The starting design is a 126-residue nanobody directed at a cold-shock protein from Actinomycetota.

Target sequence: MESGVVKWFNPEKGFGFIERESGGDVFVHFSDIKADGYRTLNEGEAVQFDVVEGDRGPKATNVTRQV

Starting nanobody: QVQLVESGGGLVQAGDSLRLSCAASGRTSGRGGTGWFRQALGKEREFVAVIYLSSGRTYYTDSVKGRFTISRDNAKNTVYLQMNSLKPEDTAVYYCARFEIATNYIFTGDEFYDYWGQGTQVTVSS

Computed backbone of the complex, before any changes:
Amino acid sequence: MESGVVKWFNPEKGFGFIERESGGDVFVHFSDIKADGYRTLNEGEAVQFDVVEGDRGPKATNVTRQV
Amino acid sequence: QVQLVESGGGLVQAGDSLRLSCAASGRTSGRGGTGWFRQALGKEREFVAVIYLSSGRTYYTDSVKGRFTISRDNAKNTVYLQMNSLKPEDTAVYYCARFEIATNYIFTGDEFYDYWGQGTQVTVSS
């Protein structure tokens, strides 16, 4: 479980990037945002997430907004 | 603002090679990547390969690994797909596509690509 801030998210294409507190960016797809409302994010939102490492690079999963 | 034109498609026999070209024109940032997708008749378009224009990093779908090689010539704004040991299953319209987002993540979905070529037909007979 990590924290970060949404760097940007394109709601029409359904993806974006989160700036990790640990440094660097992590890719997020809308399907990995936990559904408690819209599966979208806004620039500057604080979020929590897990990071899965793969052959395509790190991806955020279980992404939830922090209030 | 970027235009892409594919060339090099054609009809070949199984086991043959072809080289596809994707020439870019217009203002390019030199960032992002150029990929190849293909669409066989009656099927959804699928990812084939991508090259990142600055780093030269490449990524391939499993079915073409070891047979296809993607490469770039940044001076000519051209990306190539060398297709060796072609199989009838490789028959498709091949599209080049480009994104200009600076990222280290590998984009395999067509939703990540902003610019698309017209496609070039590759037909591999048995």

Residues are numbered sequentially along each chain, without an antibody numbering scheme. All structures and outcomes here come from computation, and no affinity has been measured.

The nanobody's CDR3 lies across exposed aromatic side chains on the target's strands. Binder Ile101, Thr103, Tyr105, Phe107 and Phe112 together cover target Trp8, Phe15, Phe17 and Phe27. Binder Ile106 and Thr108 hydrogen-bond to Arg56 in a target loop, while Arg57 and Tyr59 of CDR2 bond to neighbouring Asp55. Binder Asp114 forms a salt bridge with target Lys13.

Every substitution is made in the template, meaning the best design so far, and each result is compared with it.

## Design 1

Thr103Ser and Tyr105Phe alter CDR3, where the threonine rests on target Phe17 and the tyrosine on Phe27, Arg56, Gly57 and Pro58. Predicted binding is much stronger, and this becomes the template.

Both positions keep their partners, and Phe105 adds target Lys59. Binder Asn104 gains a hydrogen bond to the Asp25 backbone, and Phe107 reaches target Phe15. Shedding a methyl and a hydroxyl may let CDR3 settle closer, though neither substitution can be credited alone.

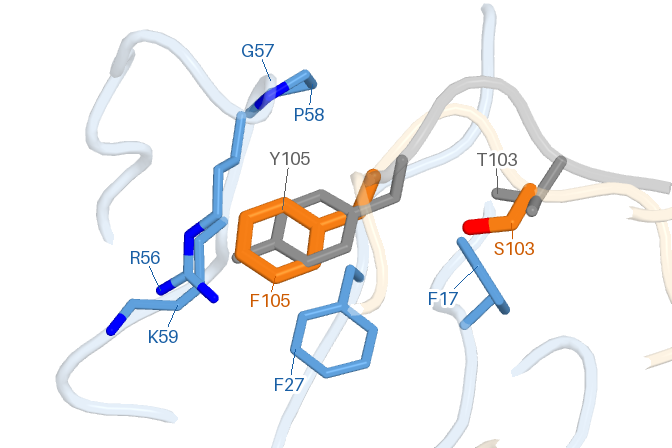
Tyr105Phe and Thr103Ser near target Phe17, Phe27 and Arg56 to Lys59, with old side chains gray, new ones orange and target residues blue. Here and below, any dashes link polar atoms that lie close in one sampled model; only those that persist from model to model count as bonds in the text.

## Design 2

Arg31Ile changes a CDR1 residue with no steady contact, Ile106Val shortens a residue lying against target Arg56, and Phe112Tyr adds a hydroxyl to the ring on target Phe15 and Phe27. Predicted binding is much weaker.

The nanobody has no reliable placement. The two interface substitutions are conservative, and the template's contacts do not explain the loss.

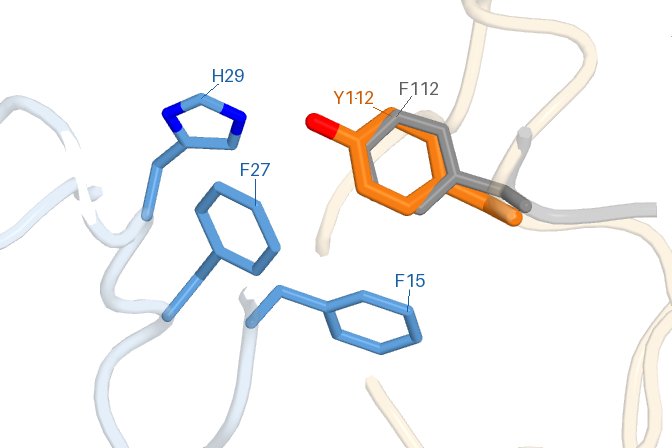
Phe112Tyr beside target Phe15, Phe27 and His29.

## Design 3

This design combines Tyr59Glu, Ser103His and Phe105Gly. The old residues touch target Asp55 and Arg56, Phe17, and the patch from Phe27 to the Arg56 loop, respectively. The result is far weaker predicted binding.

No convincing complex emerges. Glycine removes a central ring, glutamate may repel Asp55, and histidine may crowd Phe17.

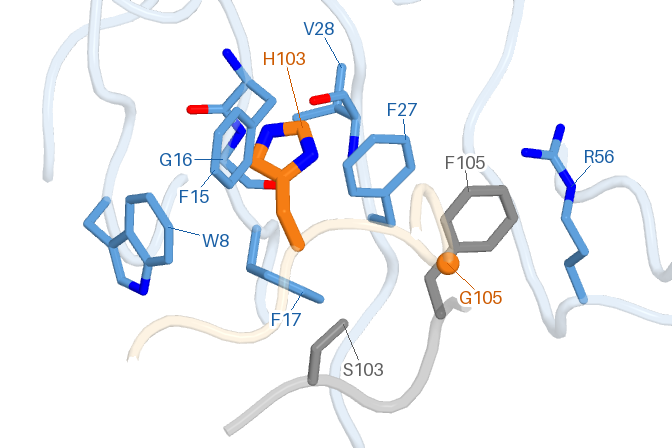
Phe105Gly and Ser103His laid onto the template's pose, near target Phe17, Phe27 and Arg56.

## Design 4

Arg57Lys, Glu100Ser and Ala102Arg affect lightly engaged residues: Arg57 grazes the target's Asp55 loop, Glu100 has no lasting partner, and Ala102 brushes target Phe17. Predicted binding falls sharply.

The pose becomes uncertain. Few direct contacts are at stake, so arginine's bulk or the added positive charge may be disturbing CDR3.

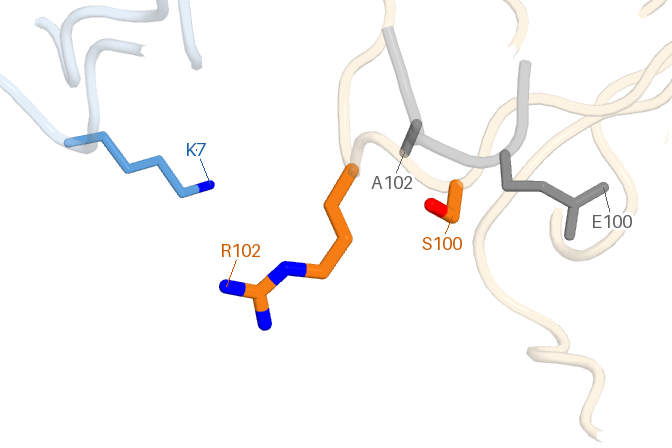
Ala102Arg and Glu100Ser with target Lys7.

## Design 5

Arg57Asp sits at the edge of target Asp55, Phe105Asp replaces the ring on target Phe27 and Pro58, and Asp114Tyr replaces the salt-bridge partner of target Lys13. Binding is predicted to be much weaker.

The model finds no dependable pose. Burying a carboxylate against nonpolar groups is probably costly, as are losing the salt bridge and putting an acid near Asp55.

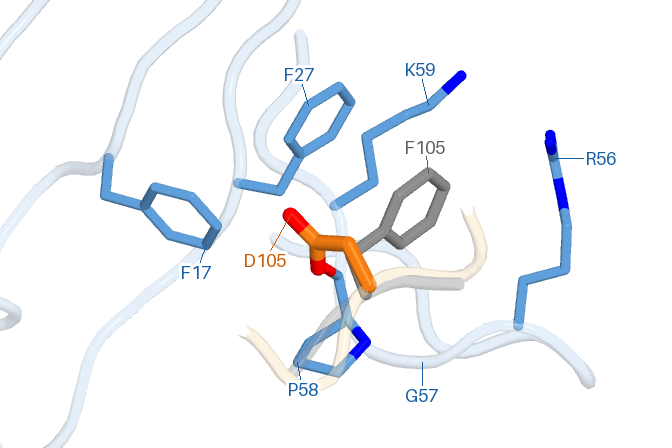
Phe105Asp overlaid on the template's pose, with target Phe27 and Arg56 to Lys59.

## Design 6

Gly33Ala changes a CDR1 position with no steady contact. Ile101Phe enlarges the residue on target Trp8 and Phe15, and Ile106Val trims the one against target Arg56. Predicted binding is stronger, and all three carry forward.

Phe101 now also reaches target Phe17, plausibly because a broad ring covers the aromatic surface better. Val106 keeps the backbone hydrogen bond to Arg56, which needs no particular side-chain length. Ala33 stays off the interface, while binder Asn104 picks up target Pro58. The individual contributions are unresolved.

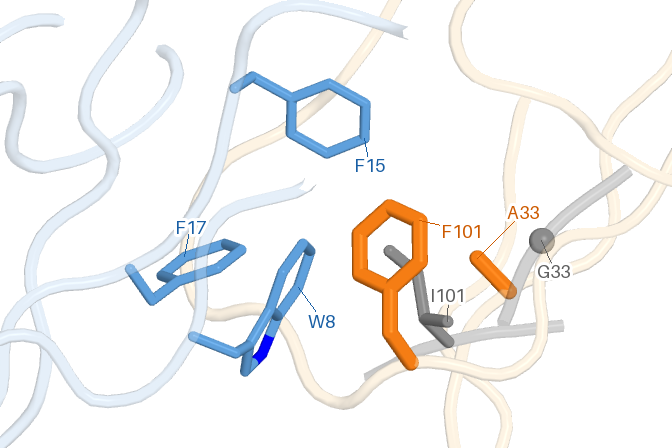
Ile101Phe and Gly33Ala with target Trp8, Phe15 and Phe17.

## Design 7

Phe101Ile, Phe105Tyr and Val106Ile restore starting residues at positions touching the target's Trp8, Phe15 and Phe17, its Phe27 and Arg56 loop, and Arg56 itself, respectively. Predicted binding weakens.

Tyr105 gains a hydrogen bond to Arg56 and touches Lys59, but Ile101 loses Phe17. Binder Arg57 also gives up its bond to the Asp55 backbone, and Asn104 leaves Pro58. The new bond apparently cannot offset these losses.

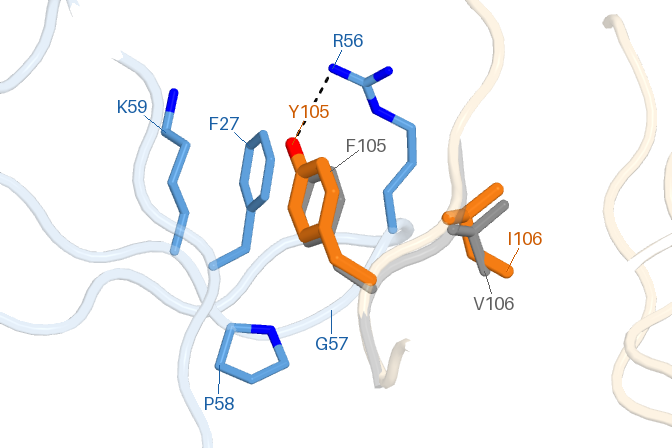
Phe105Tyr and Val106Ile near target Phe27 and Arg56 to Lys59.

## Design 8

Arg57His replaces a residue bonded to the target's Asp55 backbone, Phe105Thr the ring on target Phe27 and Pro58, and Tyr113Phe a residue skimming target Lys13. Predicted binding is far weaker.

There is no trustworthy pose. Threonine probably cannot fill the ring's space, and histidine lacks arginine's reach.

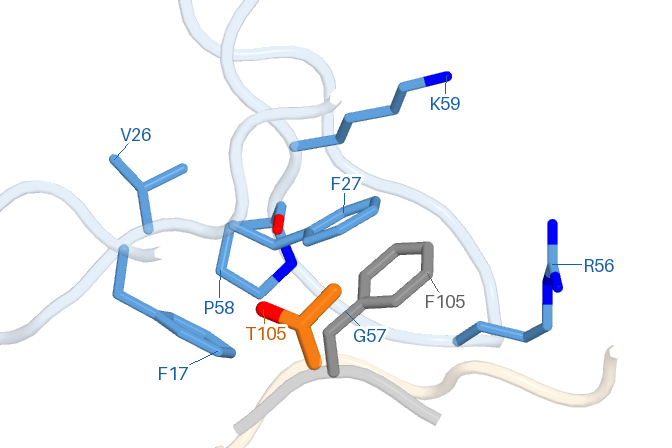
Phe105Thr placed on the template's pose, near target Phe27, Arg56 and Pro58.

## Design 9

Ala102Phe, Phe112Asn and Asp114Glu all lie in CDR3. The alanine only brushes target Phe17, the phenylalanine covers Phe15 and Phe27, and the aspartate pairs with Lys13. A large drop in predicted binding follows.

The complex is left undefined. Glutamate preserves the charge, so likelier causes are the lost ring at 112 or crowding at 102.

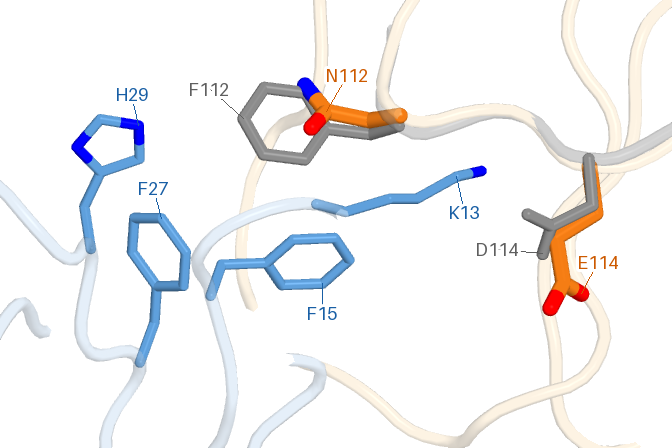
Phe112Asn and Asp114Glu on the template's pose, with target Lys13, Phe15 and Phe27.

## Design 10

Tyr59Phe, Ser103Gly and Thr108Val each remove a hydroxyl. Tyr59 hydrogen-bonds to target Asp55, Ser103 rests on Phe17, and Thr108 hydrogen-bonds to Arg56. Predicted binding is much weaker.

Phe59 and Val108 still touch the target loop but cannot make those bonds, and Gly103 hardly reaches Phe17. This suggests that the charged loop needs polar partners as well as a matching shape.

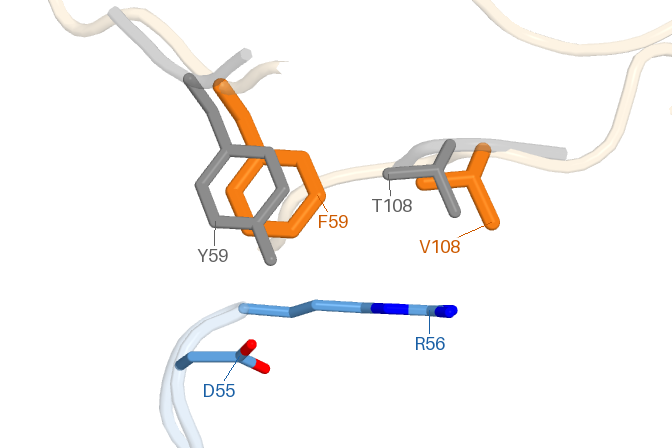
Tyr59Phe and Thr108Val beside target Asp55 and Arg56.

## Design 11

Ser103Ile enlarges the residue on target Phe17, while Phe105Ser shrinks the one between target Phe27 and the Arg56 loop. The pair gives far weaker predicted binding.

No credible pose remains. Extra bulk at 103 seems unable to replace the ring at 105 and may itself be unwelcome.

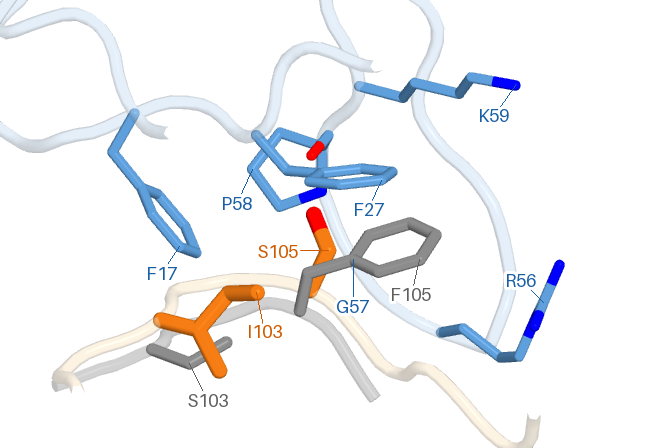
Phe105Ser and Ser103Ile superimposed on the template's pose, near target Phe17, Phe27 and Pro58.

## Design 12

Arg31Ile in CDR1 and Tyr52Phe in CDR2 change residues without steady target contacts. Phe112Tyr modifies the ring on target Phe15 and Phe27. Predicted binding is stronger, making this the new template.

Tyr112 keeps the same partners, and Ile31 and Phe52 remain off the interface, so contacts do not explain the gain. Ile31, Val106 and Tyr112 also occur together in design 2, which fares poorly. Their effect appears to depend on the background, which now includes Ala33, Phe52 and Phe101.

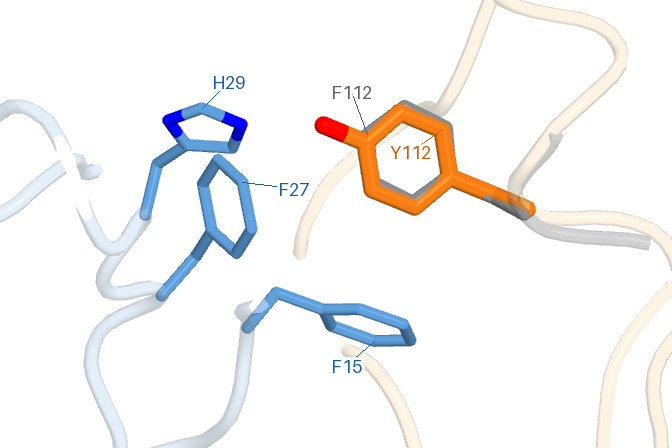
Phe112Tyr next to target Phe15, Phe27 and His29.

## Design 13

Tyr59Asn shortens the hydrogen-bond partner of target Asp55. Phe101Trp enlarges the ring on target Trp8, Phe15 and Phe17, and Phe105Tyr extends the one on Phe27 and the Arg56 loop. Predicted binding weakens greatly.

Both rings retain their partners without adding any, while Asn59 only grazes Asp55. The lost hydrogen bond is the visible suspect, although the larger rings may also fit less well.

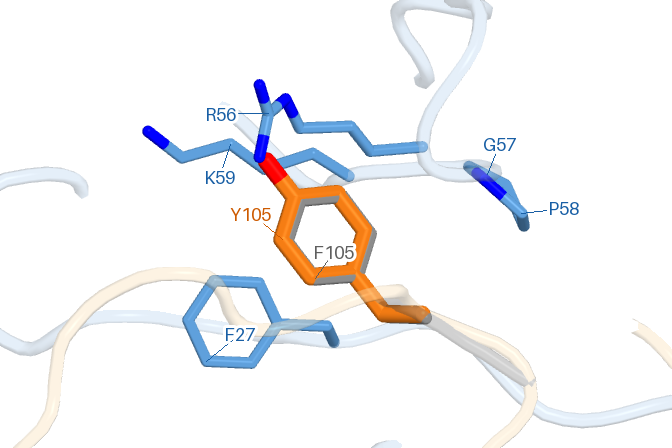
Phe105Tyr with target Phe27 and Arg56 to Lys59.

## Design 14

Ser103Met and Tyr112Trp add bulk where the template meets target Phe17, and Phe15 and Phe27, respectively. Binding is predicted to be far weaker.

The nanobody no longer docks convincingly. Although both side chains suit aromatic surfaces chemically, one or both may be too large here.

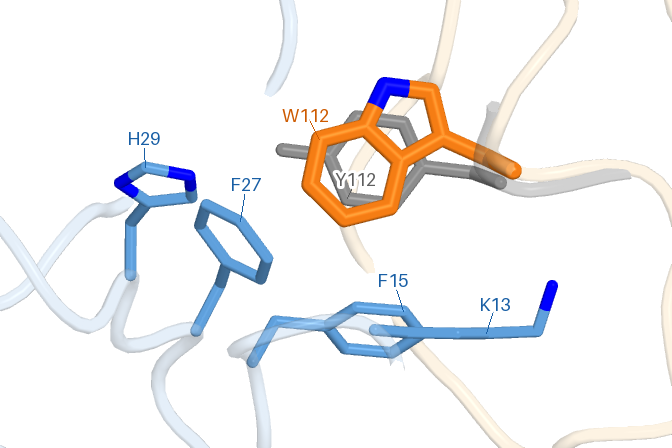
Tyr112Trp near target Lys13, Phe15, Phe27 and His29.

## Design 15

Ser103Thr, Phe105Tyr and Tyr112Phe return to starting residues at positions touching target Phe17, Phe27 and the Arg56 loop, and Phe15 and Phe27, respectively. Predicted binding is much weaker.

All three keep their partners, but binder Asn104 loses both its bond to the Asp25 backbone and its contact with Pro58. This mirrors design 1, suggesting that Ser103 and Phe105 together help position the asparagine between them.

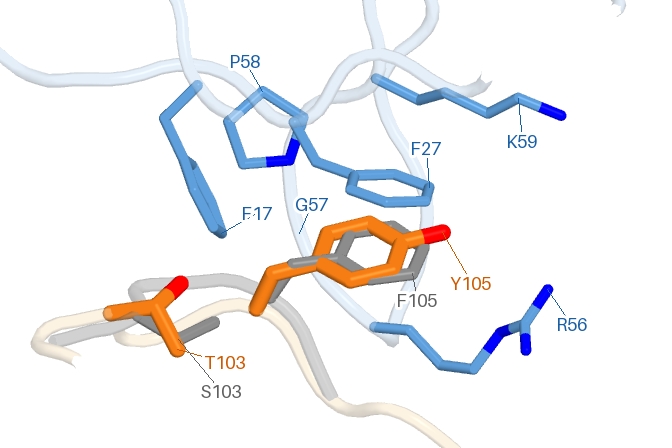
Phe105Tyr and Ser103Thr near target Phe17, Phe27 and Arg56 to Lys59.

## Design 16

Thr108Ser removes a methyl from a residue hydrogen-bonded to target Arg56, and Glu111Gln neutralizes one at the fringe of target Lys13. The result is weaker predicted binding.

Ser108 keeps the bond and Gln111 still skims Lys13. Contacts offer no explanation, though reduced charge attraction or a looser CDR3 could contribute.

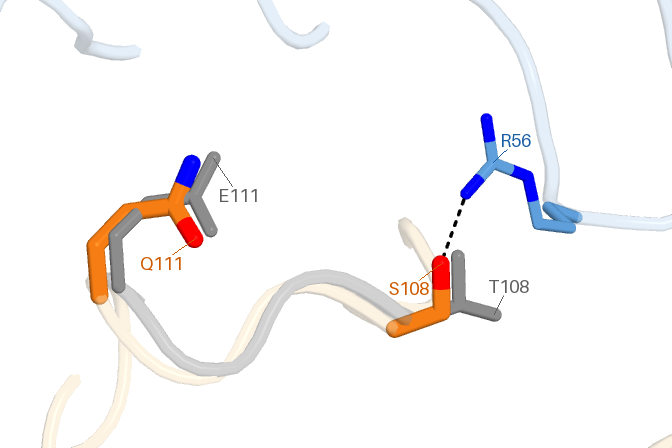
Thr108Ser and Glu111Gln with target Arg56.

## Design 17

Arg57Glu and Tyr59Trp replace both CDR2 residues bonded to target Asp55. Phe107His changes the ring that spans target Phe15, Phe17 and Phe27. Predicted binding drops steeply.

No pose is well supported. Glutamate may repel Asp55, tryptophan lacks the hydroxyl, and histidine is probably too polar for the middle of the aromatic patch.

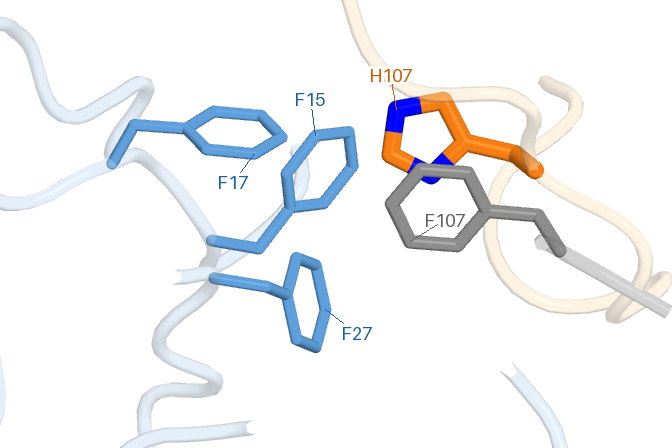
Phe107His with target Phe15, Phe17 and Phe27.

## Design 18

Arg57Asn shortens the residue bonded to the target's Asp55 backbone. Phe105Val replaces the ring on target Phe27 and Pro58, and Tyr112Phe alters the one on Phe15 and Phe27. Predicted binding is far weaker.

The placement is unreliable. Valine is nonpolar but probably too short to span the site, and asparagine may fall short of Asp55.

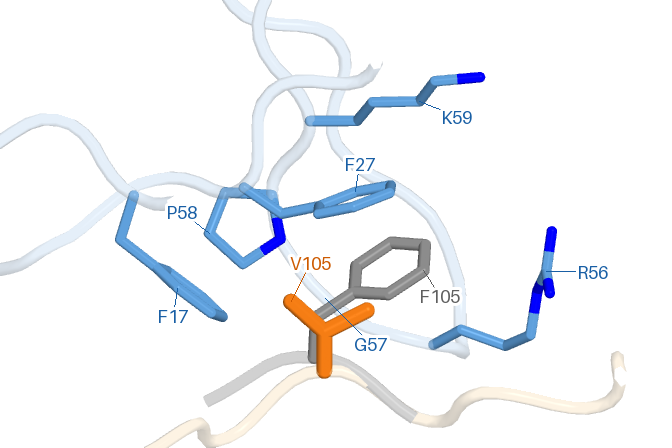
Phe105Val laid onto the template's pose, near target Phe27, Arg56 and Pro58.

## Design 19

Tyr59Phe removes the hydroxyl bonded to target Asp55, Phe101Tyr adds one over target Trp8, Phe15 and Phe17, and Phe105Leu replaces the ring against Phe27 and the Arg56 loop. Predicted binding becomes much weaker.

No clear complex results. Even leucine may be a poor stand-in for a flat ring, though the other two substitutions could share the blame.

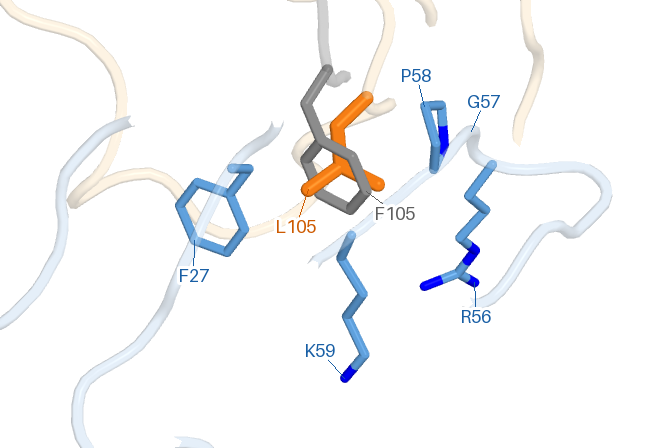
Phe105Leu with target Phe27 and Arg56 to Lys59.

## Overall result

Design 12 is the best overall, with a confidently modelled interface and much stronger predicted binding than the start. It carries Arg31Ile, Gly33Ala, Tyr52Phe, Ile101Phe, Thr103Ser, Tyr105Phe, Ile106Val and Phe112Tyr.

Final sequence: QVQLVESGGGLVQAGDSLRLSCAASGRTSGIGATGWFRQALGKEREFVAVIFLSSGRTYYTDSVKGRFTISRDNAKNTVYLQMNSLKPEDTAVYYCARFEFASNFVFTGDEYYDYWGQGTQVTVSS

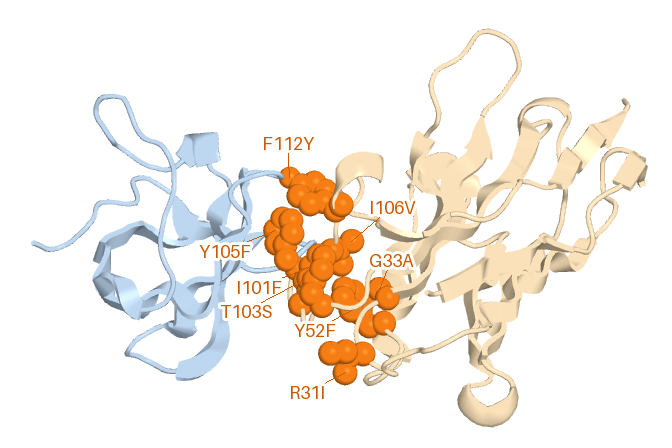
The whole final complex, with the target pale blue, the binder pale orange and side chains that differ from the start as orange spheres.

The predictions favor an aromatic CDR3 covering target Trp8, Phe15, Phe17 and Phe27, with phenylalanine at binder positions 101, 105 and 107 and tyrosine at 112. Between the rings they favor small residues, Ala102 and Ser103, and leave Asn104 bonded to the target's Asp25 backbone.

Around this core, the favored contacts are polar. Binder Arg57 and Tyr59 hold target Asp55, the Val106 backbone and Thr108 hydroxyl hold Arg56, and Asp114 pairs with Lys13.

Every design changes several residues, so the cautions rest on patterns. The predictions argue against a nonaromatic residue at binder position 105, bulk at 102 or 103, tryptophan at 101 or 112, acids facing target Asp55, and loss of the hydroxyls at 59 and 108.